# Tuning a nanobody against a bacterial DUF2442 protein

Let's begin with the starting design, a 124-residue nanobody that lies across the β-strands and neighbouring loops of a bacterial DUF2442 domain-containing protein. Every structure and binding effect you'll meet is a computed prediction, not an experimental finding.

Target sequence: MLKVKKVQPNRNLTLNVELSDGRVGAFDMKPFVNKGVFVVLHDYDNFKKVRPFLSGVVWDNGADLSADTISCGLLSPNFKHSQDRVTKF

Starting nanobody: QVQLQESGGGLVQAGGSLRLSCAASGRTISTYFMGWFRQAPGKEREFVAAVWPNGDVTYYADSVKGRFTISRDNAKNTVFLQMNSLKPEDTAVYYCAGGLYVNLLRPGEGWDYWGKGTQVTVSS

Computed backbone of the complex, before any changes:
């Protein structure tokens, strides 16, 4: 089962993450922070309070993301395969 | 794109130390995951160390833990590898590598940018 092993917030609304399968990369939260429970994460004092939880991550306010969502949105080498940037999420 | 240039290699006696530098140009690497690999003659390229963009999460191959230290100075757009207690088995070409995405278990995945390498030779 894929899980988030380490997570670190950045001030530019990205997360640096290590996944259990050896992948390490940045995840862009900008598409998420205008929606629902994630809106308060625009404030870095809220955004910085993130930790691994179950297979994904959770913030102190109870918002969460699954490991699968994070893995789909990693800023990744998809552009090396003639695909657009990882913004498809 | 990013161009990486290693320096600081050379000949050193066993037990000695070297400090490798990797200067990046073309683009700032402050958001990149960076690392070092090495390749000895007749062997496959192997992972040595990696560091997160802000410098505080690091990884090391078991063969170098406690002897090597990776670090970075984002203001100088540079990555370092401090190599202490060198052994003849550390003799290799050392490569700087990086990207916005890397794979620690499958070095052929991610690691978009590579330097040309610097030779380290450790004599007994």
């Amino acid at each position: 089962m894929l899980k988030v092993k380490k997570v670190q917030p950045n001030r530019n609304l990205t997360l640096n993450v290590e996944l259990s399968d050896g992948r390490v990369g940045a995840f862009d939260m900008k598409p998420f922070v205008n929606k629902g429970v994630f809106v308060v994460l625009h404030d870095y004092d809220n955004f910085k309070k993130v930790r691994p939880f179950l297979s994904g991550v959770v913030w102190d306010n109870g918002a969460d993301l699954s490991a699968d969502t994070i893995s789909c949105g990693l800023l990744s080498p998809n552009f090396k395969h003639s695909q657009d940037r990882v913004t498809k999420f | 794109q990013v161009q990486l240039q290693e320096s600081g290699g050379g000949l050193v006696q066993a037990g000695g130390s070297l400090r490798l530098s990797c200067a990046a140009s073309g683009r700032t690497i402050s958001t990149y995951f960076m690392g070092w690999f090495r390749q000895a003659p007749g062997k496959e390229r192997e992972f040595v160390a990696a560091v997160w963009p802000n410098g505080d999460v690091t990884y090391y191959a078991d063969s170098v833990k406690g002897r090597f230290t990776i670090s970075r100075d984002n203001a100088k757009n540079t990555v370092f590898l401090q190599m202490n207690s060198l052994k003849p088995e550390d003799t290799a070409v050392y490569y700087c590598a990086g990207g916005l995405y890397v794979n620690l278990l499958r070095p052929g995945e991610g690691w978009d940018y590579w330097g040309k390498g610097t030779q380290v030779t450790v004599s007994s």

Numbering runs sequentially along each chain, without an antibody scheme. In the binder's CDR1 loop, Phe33 rests on target Asn16, Val24 and Gly25. In CDR2, Trp52 spreads across the strands, Asn54 and Asp56 hydrogen-bond to target Gln8, and Tyr59 to target Glu18. CDR3 pairs backbone to backbone, Val102 with target Val24 and Leu104 with target Gly22.

Each variant is built on the best design so far, the incumbent, and its substitutions carry forward only if it ranks higher.

## 1. Val57Tyr + Glu109Lys

Val57, in CDR2, leans on target Lys6, while Glu109, in CDR3, grazes target Arg23. The predicted affinity conferred by this pair trails the incumbent's. Tyr57 still meets Lys6, and Lys109 finds no lasting partner. Reversing a charge near an arginine may hurt, but we can't separate the two effects.

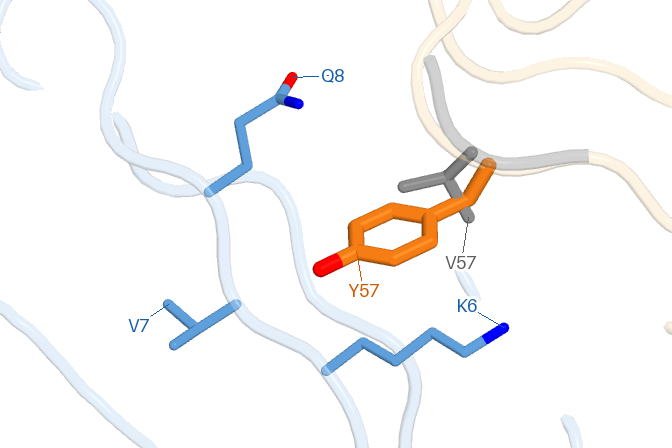
Val57Tyr beside target Lys6, Val7 and Gln8, with the old side chain gray, the new one orange and target residues blue. The close-ups each come from a single predicted structure, whose polar contacts are dashed; the description keeps to bonds found in a majority of the models.

## 2. Trp52Thr + Tyr59Arg

Trp52 covers target Lys6, Gln8, Asn16, Val17 and Val24, and Tyr59 bonds to target Glu18. If I had to sum up the prediction briefly, it'd be much worse. No reliable binding arrangement emerges, so I have no new contacts to describe. Removing both aromatic rings probably strips away much of CDR2's footing.

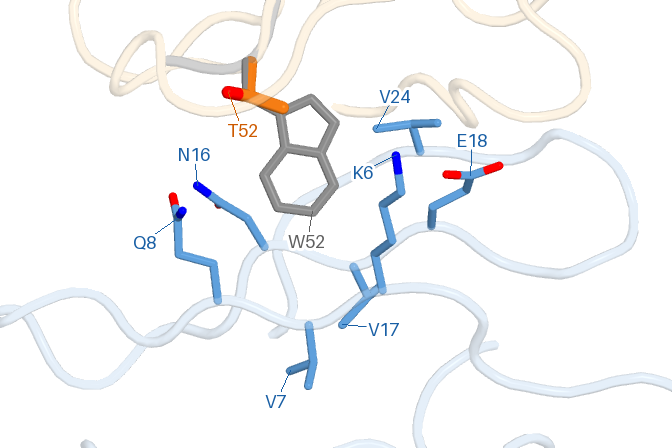
Trp52Thr, laid onto the earlier design's pose, near target Lys6, Gln8, Asn16 and Val24.

## 3. Tyr101Thr

In CDR3, Tyr101 lies against target Arg23, Leu74, Ser76 and Pro77. With threonine here, the modelled complex seems more tightly bound. Thr101 nestles against target Gly25 and Leu74 and hydrogen-bonds to the backbone of Leu75, while binder Trp52 trades target Val24 for Glu18. A short side chain apparently brings its hydroxyl to a backbone partner the long tyrosine misses. This is our new incumbent.

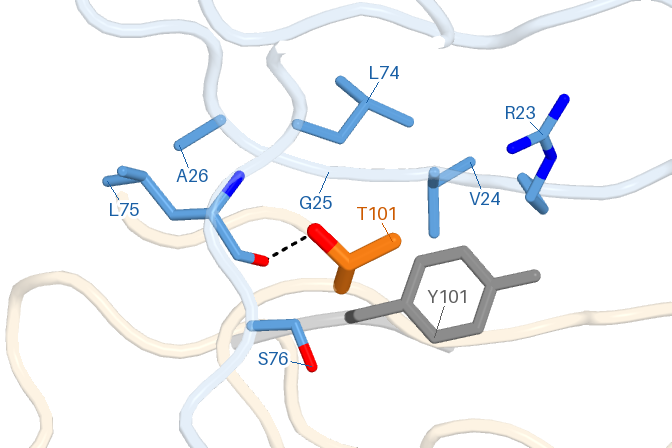
Tyr101Thr among target Arg23, Gly25, Leu74, Leu75 and Ser76.

## 4. Trp52Ser

Trp52 now spans target Lys6, Gln8 and Asn16 through Glu18. The computed affinity with serine falls far behind the incumbent's. Ser52 only brushes Asn16, and the nanobody moves, making new contacts but losing the bonds from Asn54 to target Gln8 and Tyr59 to target Glu18. I infer that the broad indole ring both covers the strands and positions its neighbours.

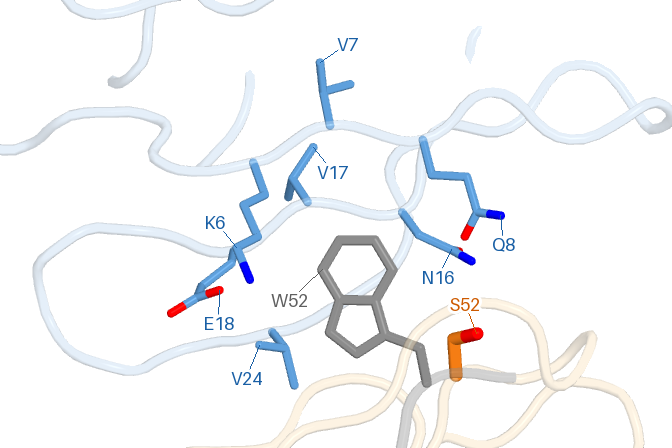
Trp52Ser over target Lys6, Gln8, Asn16, Val17 and Glu18.

## 5. Trp52Ile + Thr101Phe

Here we replace the ring on the target's strands and the threonine bonded to target Leu75. My verdict on the prediction: far worse. The nanobody has no dependable placement. Isoleucine is hydrophobic but lacks tryptophan's flat face, and phenylalanine has no hydroxyl, so either loss could contribute.

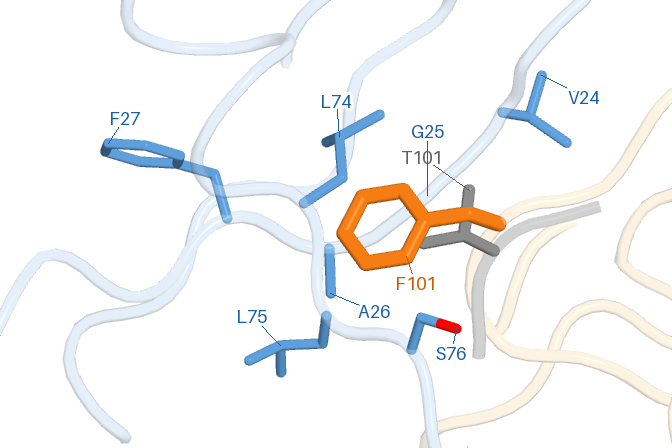
Thr101Phe, laid onto the earlier design's pose, near target Gly25, Leu74 and Leu75.

## 6. Tyr59Met

Tyr59 hydrogen-bonds to target Glu18 and rests against both it and Val24. With methionine, the predicted complex seems much more loosely bound. Met59 keeps only Val24, which binder Trp52 also picks up as Val102's side chain lets go. Hydrophobic contact alone appears a poor replacement for a polar link at this charged patch.

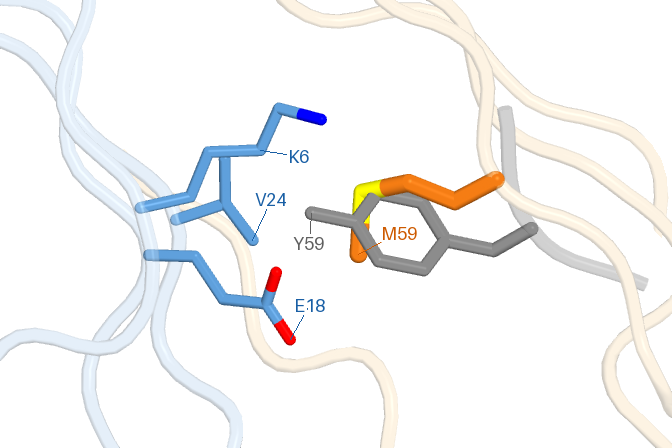
Tyr59Met beside target Lys6, Glu18 and Val24.

## 7. Tyr59Asp

The same tyrosine, with its bond to target Glu18, now becomes an acid. The predicted affinity roughly equals the incumbent's, which stays. Asp59 forms a salt bridge with target Lys6, and binder Thr58's backbone bonds to that lysine too. These gains plausibly offset the lost bond and the repulsion from nearby Glu18. So there seems to be more than one polar solution here.

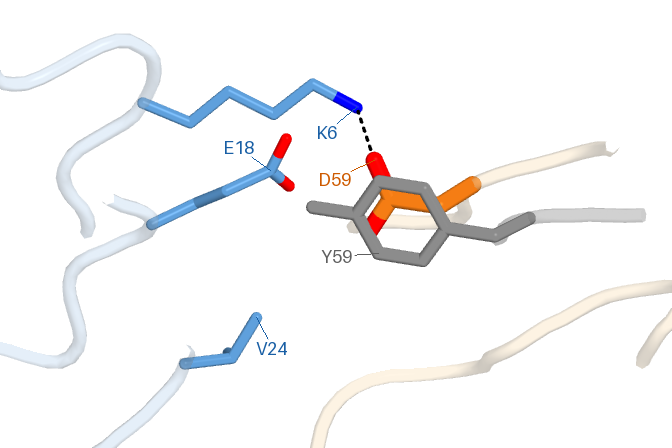
Tyr59Asp with target Lys6, Glu18 and Val24.

## 8. Asn103Tyr + Gly110Val

In CDR3, Asn103 sits against target Gly22, and Gly110 skims target Arg85. In a word, the prediction is worse. Tyr103 turns to target Arg23, Val110 holds no contact, and binder Val102 and Leu105 lose their packing against target Val24 and Gly22. Added bulk, or the loss of a flexible glycine, may unsettle the loop.

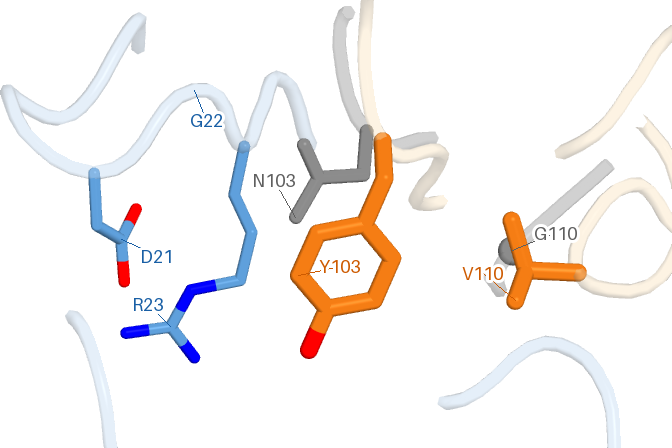
Asn103Tyr + Gly110Val, with target Asp21, Gly22 and Arg23.

## 9. Leu100Trp + Leu105Arg

Leu100 lightly touches target Val24 through Ala26, Leu75 and Pro77, while Leu105 rests on target Gly22. With this pair, the modelled complex seems more loosely bound. Trp100 makes only glancing contacts despite its size. Arg105 keeps Gly22 and adds a hydrogen bond to target Ser20's backbone. The contacts don't explain the decline.

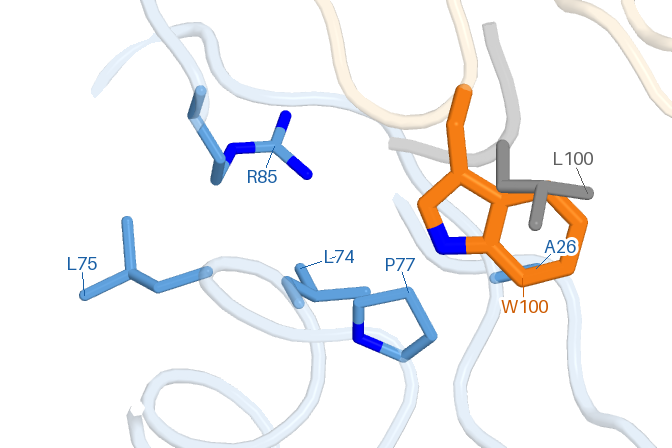
Leu100Trp near target Ala26, Leu74, Leu75 and Pro77.

## 10. Asn54Thr

Back in CDR2, Asn54 hydrogen-bonds to target Gln8. The computed affinity with threonine about matches the incumbent's. Thr54 preserves the bond and nudges up against Gln8, which binder Asp56 also bonds to. Another small polar side chain can apparently do the job, though we keep asparagine.

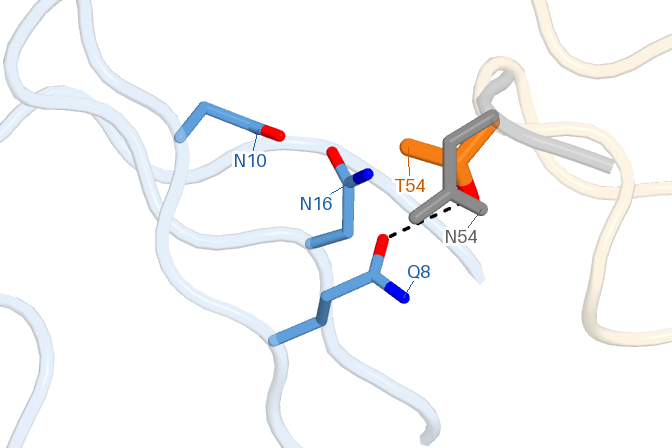
Asn54Thr beside target Gln8, Asn10 and Asn16.

## 11. Tyr59His + Asn103Leu

Tyr59 supplies the bond to target Glu18, and Asn103 touches target Gly22. One word for this prediction: worse. The nanobody settles differently, with His59 hardly reaching target Glu18 or Val24. Leu103 contacts target Gly22 and Arg23, but binder Leu105 loses Gly22. Histidine may be too short to keep tyrosine's bond, although the leucine could share the blame.

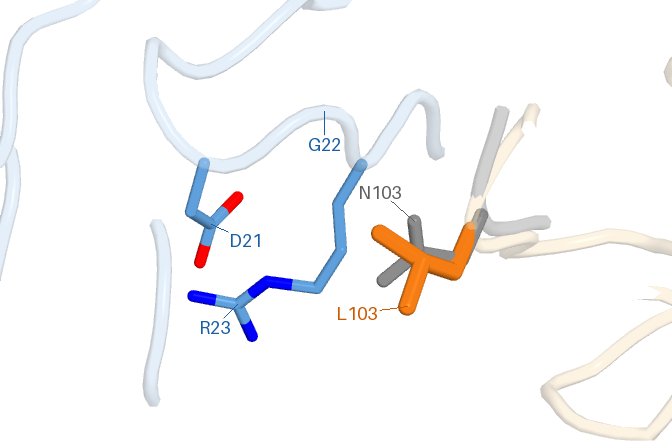
Asn103Leu beside target Asp21, Gly22 and Arg23.

## 12. Trp52Phe + Thr101Trp

Trp52 stretches from target Lys6 to Glu18, and Thr101 holds target Leu75's backbone. With both replaced, the predicted complex seems far more loosely bound. Phe52 reaches only target Asn16 and Val24. Trp101 meets target Arg23 and bonds to Ser76, giving up Leu75. Both changes look costly, so this doesn't tell us how phenylalanine would fare alone.

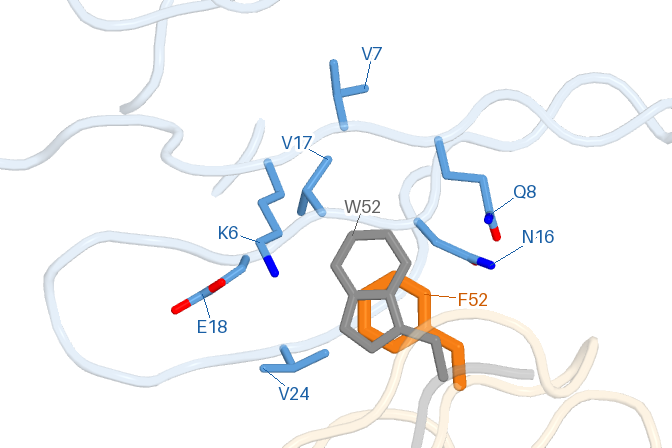
Trp52Phe over target Lys6, Gln8, Asn16, Glu18 and Val24.

## 13. Asn54Phe + Val102Ser

Asn54 bonds to target Gln8, while Val102 meets target Val24 through both backbone and side chain. The predicted affinity of this variant lags far behind the incumbent's. Phe54 swaps its bond for contact with target Asn10, and Ser102 retains only the backbone pairing. Binder Pro53 gains backbone bonds to target Gln8 and Asn16, which apparently cannot repay the side-chain losses.

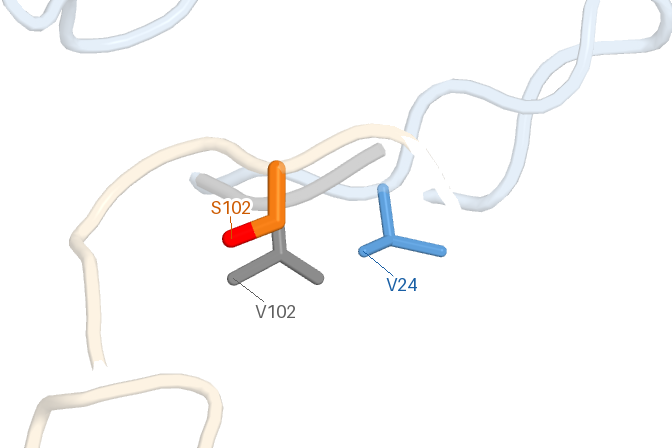
Val102Ser beside target Val24.

## 14. Leu105Gln + Pro107Ile

Leu105 lies against target Gly22, and Pro107 has no persistent target partner. Summed up in a word, the prediction is neutral, and the incumbent stays. Gln105 keeps the Gly22 contact, and Ile107 remains unengaged. That suggests the contact at 105 doesn't require a hydrophobic side chain.

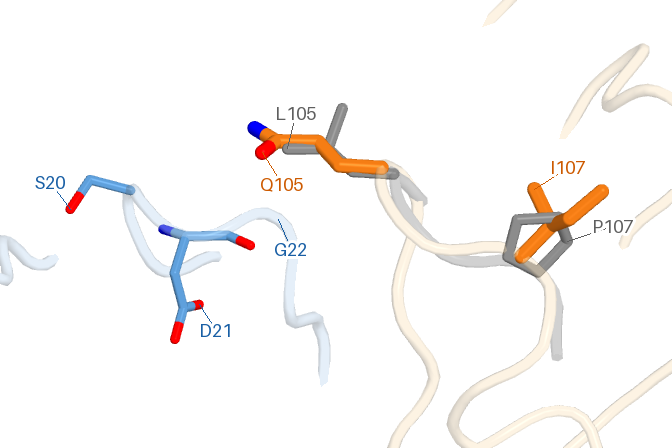
Leu105Gln + Pro107Ile, with target Ser20, Asp21 and Gly22.

## 15. Tyr59Leu + Leu100Ile

Tyr59 is bonded to target Glu18, while Leu100 loosely borders target Ala26, Leu75 and their neighbours. With these substitutions, the modelled complex seems much more loosely bound. Ile100 sits more firmly against Leu75, but Leu59 scarcely meets Glu18. Given the methionine result, I suspect the missing polar link at 59.

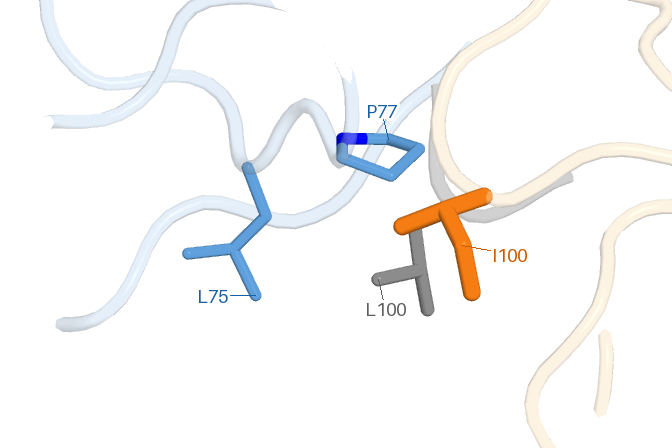
Leu100Ile near target Leu75 and Pro77.

## 16. Trp52Ser + Pro53Leu

Trp52 blankets the target's strands, and Pro53 sits against target Asn16. The computed affinity here falls well short of the incumbent's. Ser52 just grazes Asn16, Leu53 has no stable contact, and the bonds from binder Asn54 and Tyr59 disappear again. This resembles Trp52Ser alone, so leucine offers no apparent rescue.

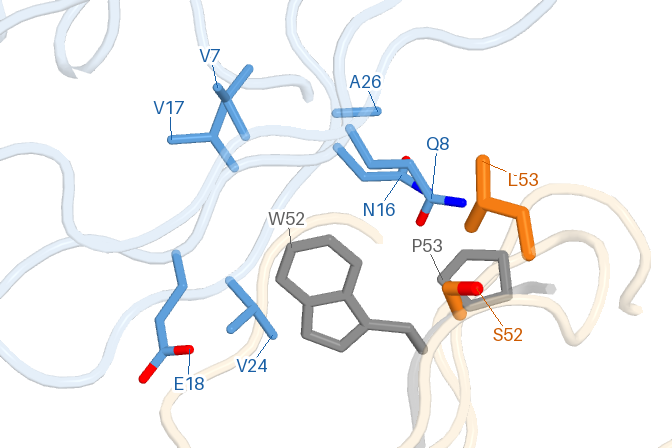
Trp52Ser + Pro53Leu near target Gln8, Asn16, Glu18 and Val24.

## 17. Val57Ile + Asp112Glu

In the incumbent, Val57 only skims target Lys6 and Gln8, and CDR3's Asp112 only skims target Pro77. My one-word summary of the prediction is better. Ile57 now presses against Lys6 and Glu112 against Pro77, although binder Val102 loses its packing against target Val24. Each substitution adds one carbon without changing chemical character, which may close small gaps. Both go into the new incumbent, with shared credit.

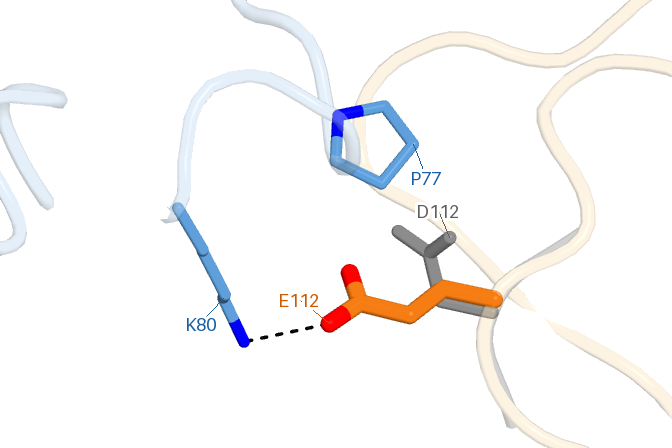
Asp112Glu beside target Pro77 and Lys80.

## 18. Leu100Ile + Asn103Asp

Leu100 now pairs its backbone with target Ala26 and contacts target Leu75 and Phe89, while Asn103 leans on target Arg23. With this pair, the predicted complex seems more tightly bound. Ile100 keeps the backbone bond and fits against Ala26 and Leu75. Asp103 forms a salt bridge with target Arg85, though binder Arg106 also ends up near that positive charge.

The bridge is an attractive explanation, but neither substitution appears alone. Both carry forward, including the isoleucine we saw fare badly alongside Tyr59Leu.

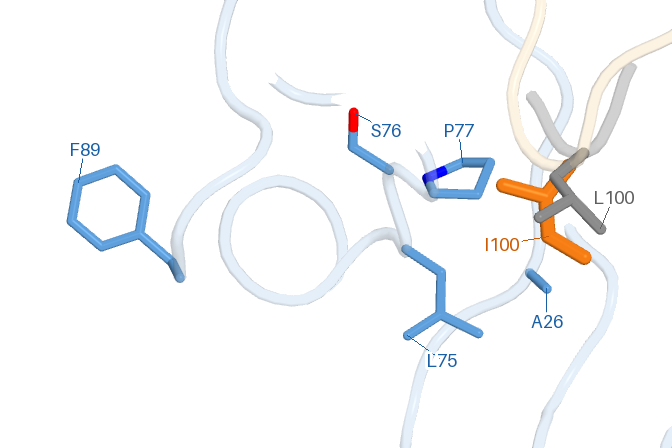
Leu100Ile among target Ala26, Leu75, Pro77 and Phe89.

## The resulting design and what the target wants

The best design overall carries Val57Ile + Leu100Ile + Tyr101Thr + Asn103Asp + Asp112Glu. It is predicted to bind far better than the start, with a confidently modelled interface in which Glu112 now hydrogen-bonds to target Asn78.

Final nanobody: QVQLQESGGGLVQAGGSLRLSCAASGRTISTYFMGWFRQAPGKEREFVAAVWPNGDITYYADSVKGRFTISRDNAKNTVFLQMNSLKPEDTAVYYCAGGITVDLLRPGEGWEYWGKGTQVTVSS

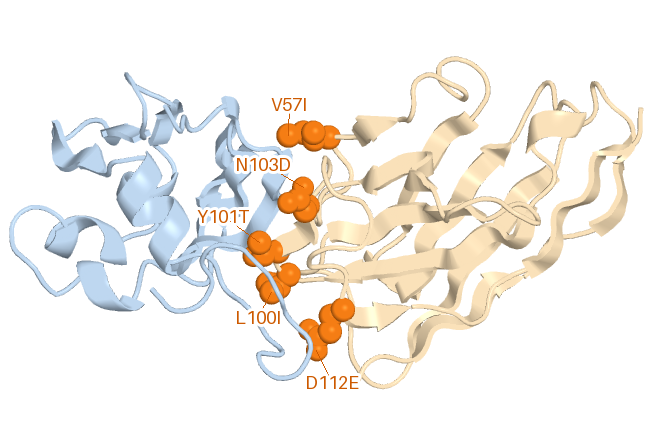
The whole final complex, target pale blue and binder pale orange, with side chains that differ from the start as orange spheres.

So what do the predictions favor? Over the target's strands, they favor tryptophan at binder position 52, with Phe33 and Pro53 alongside, and a small polar residue at 54 for target Gln8. Position 59 wants a side chain that completes a polar link, either tyrosine to target Glu18 or aspartate to target Lys6.

In CDR3, they favor keeping the backbone pairing of 100, 102 and 104 with target Ala26, Val24 and Gly22, plus threonine at 101 to reach target Leu75's backbone. Isoleucines at 57 and 100 and acids at 103 and 112 help as parts of pairs, while 105 and 107 appear more forgiving.

Avoid shrinking Trp52 or leaving a purely hydrophobic side chain at 59. Be wary, too, of new aromatic bulk in CDR3: every variant that adds it is predicted to bind more weakly, though always in company with another substitution.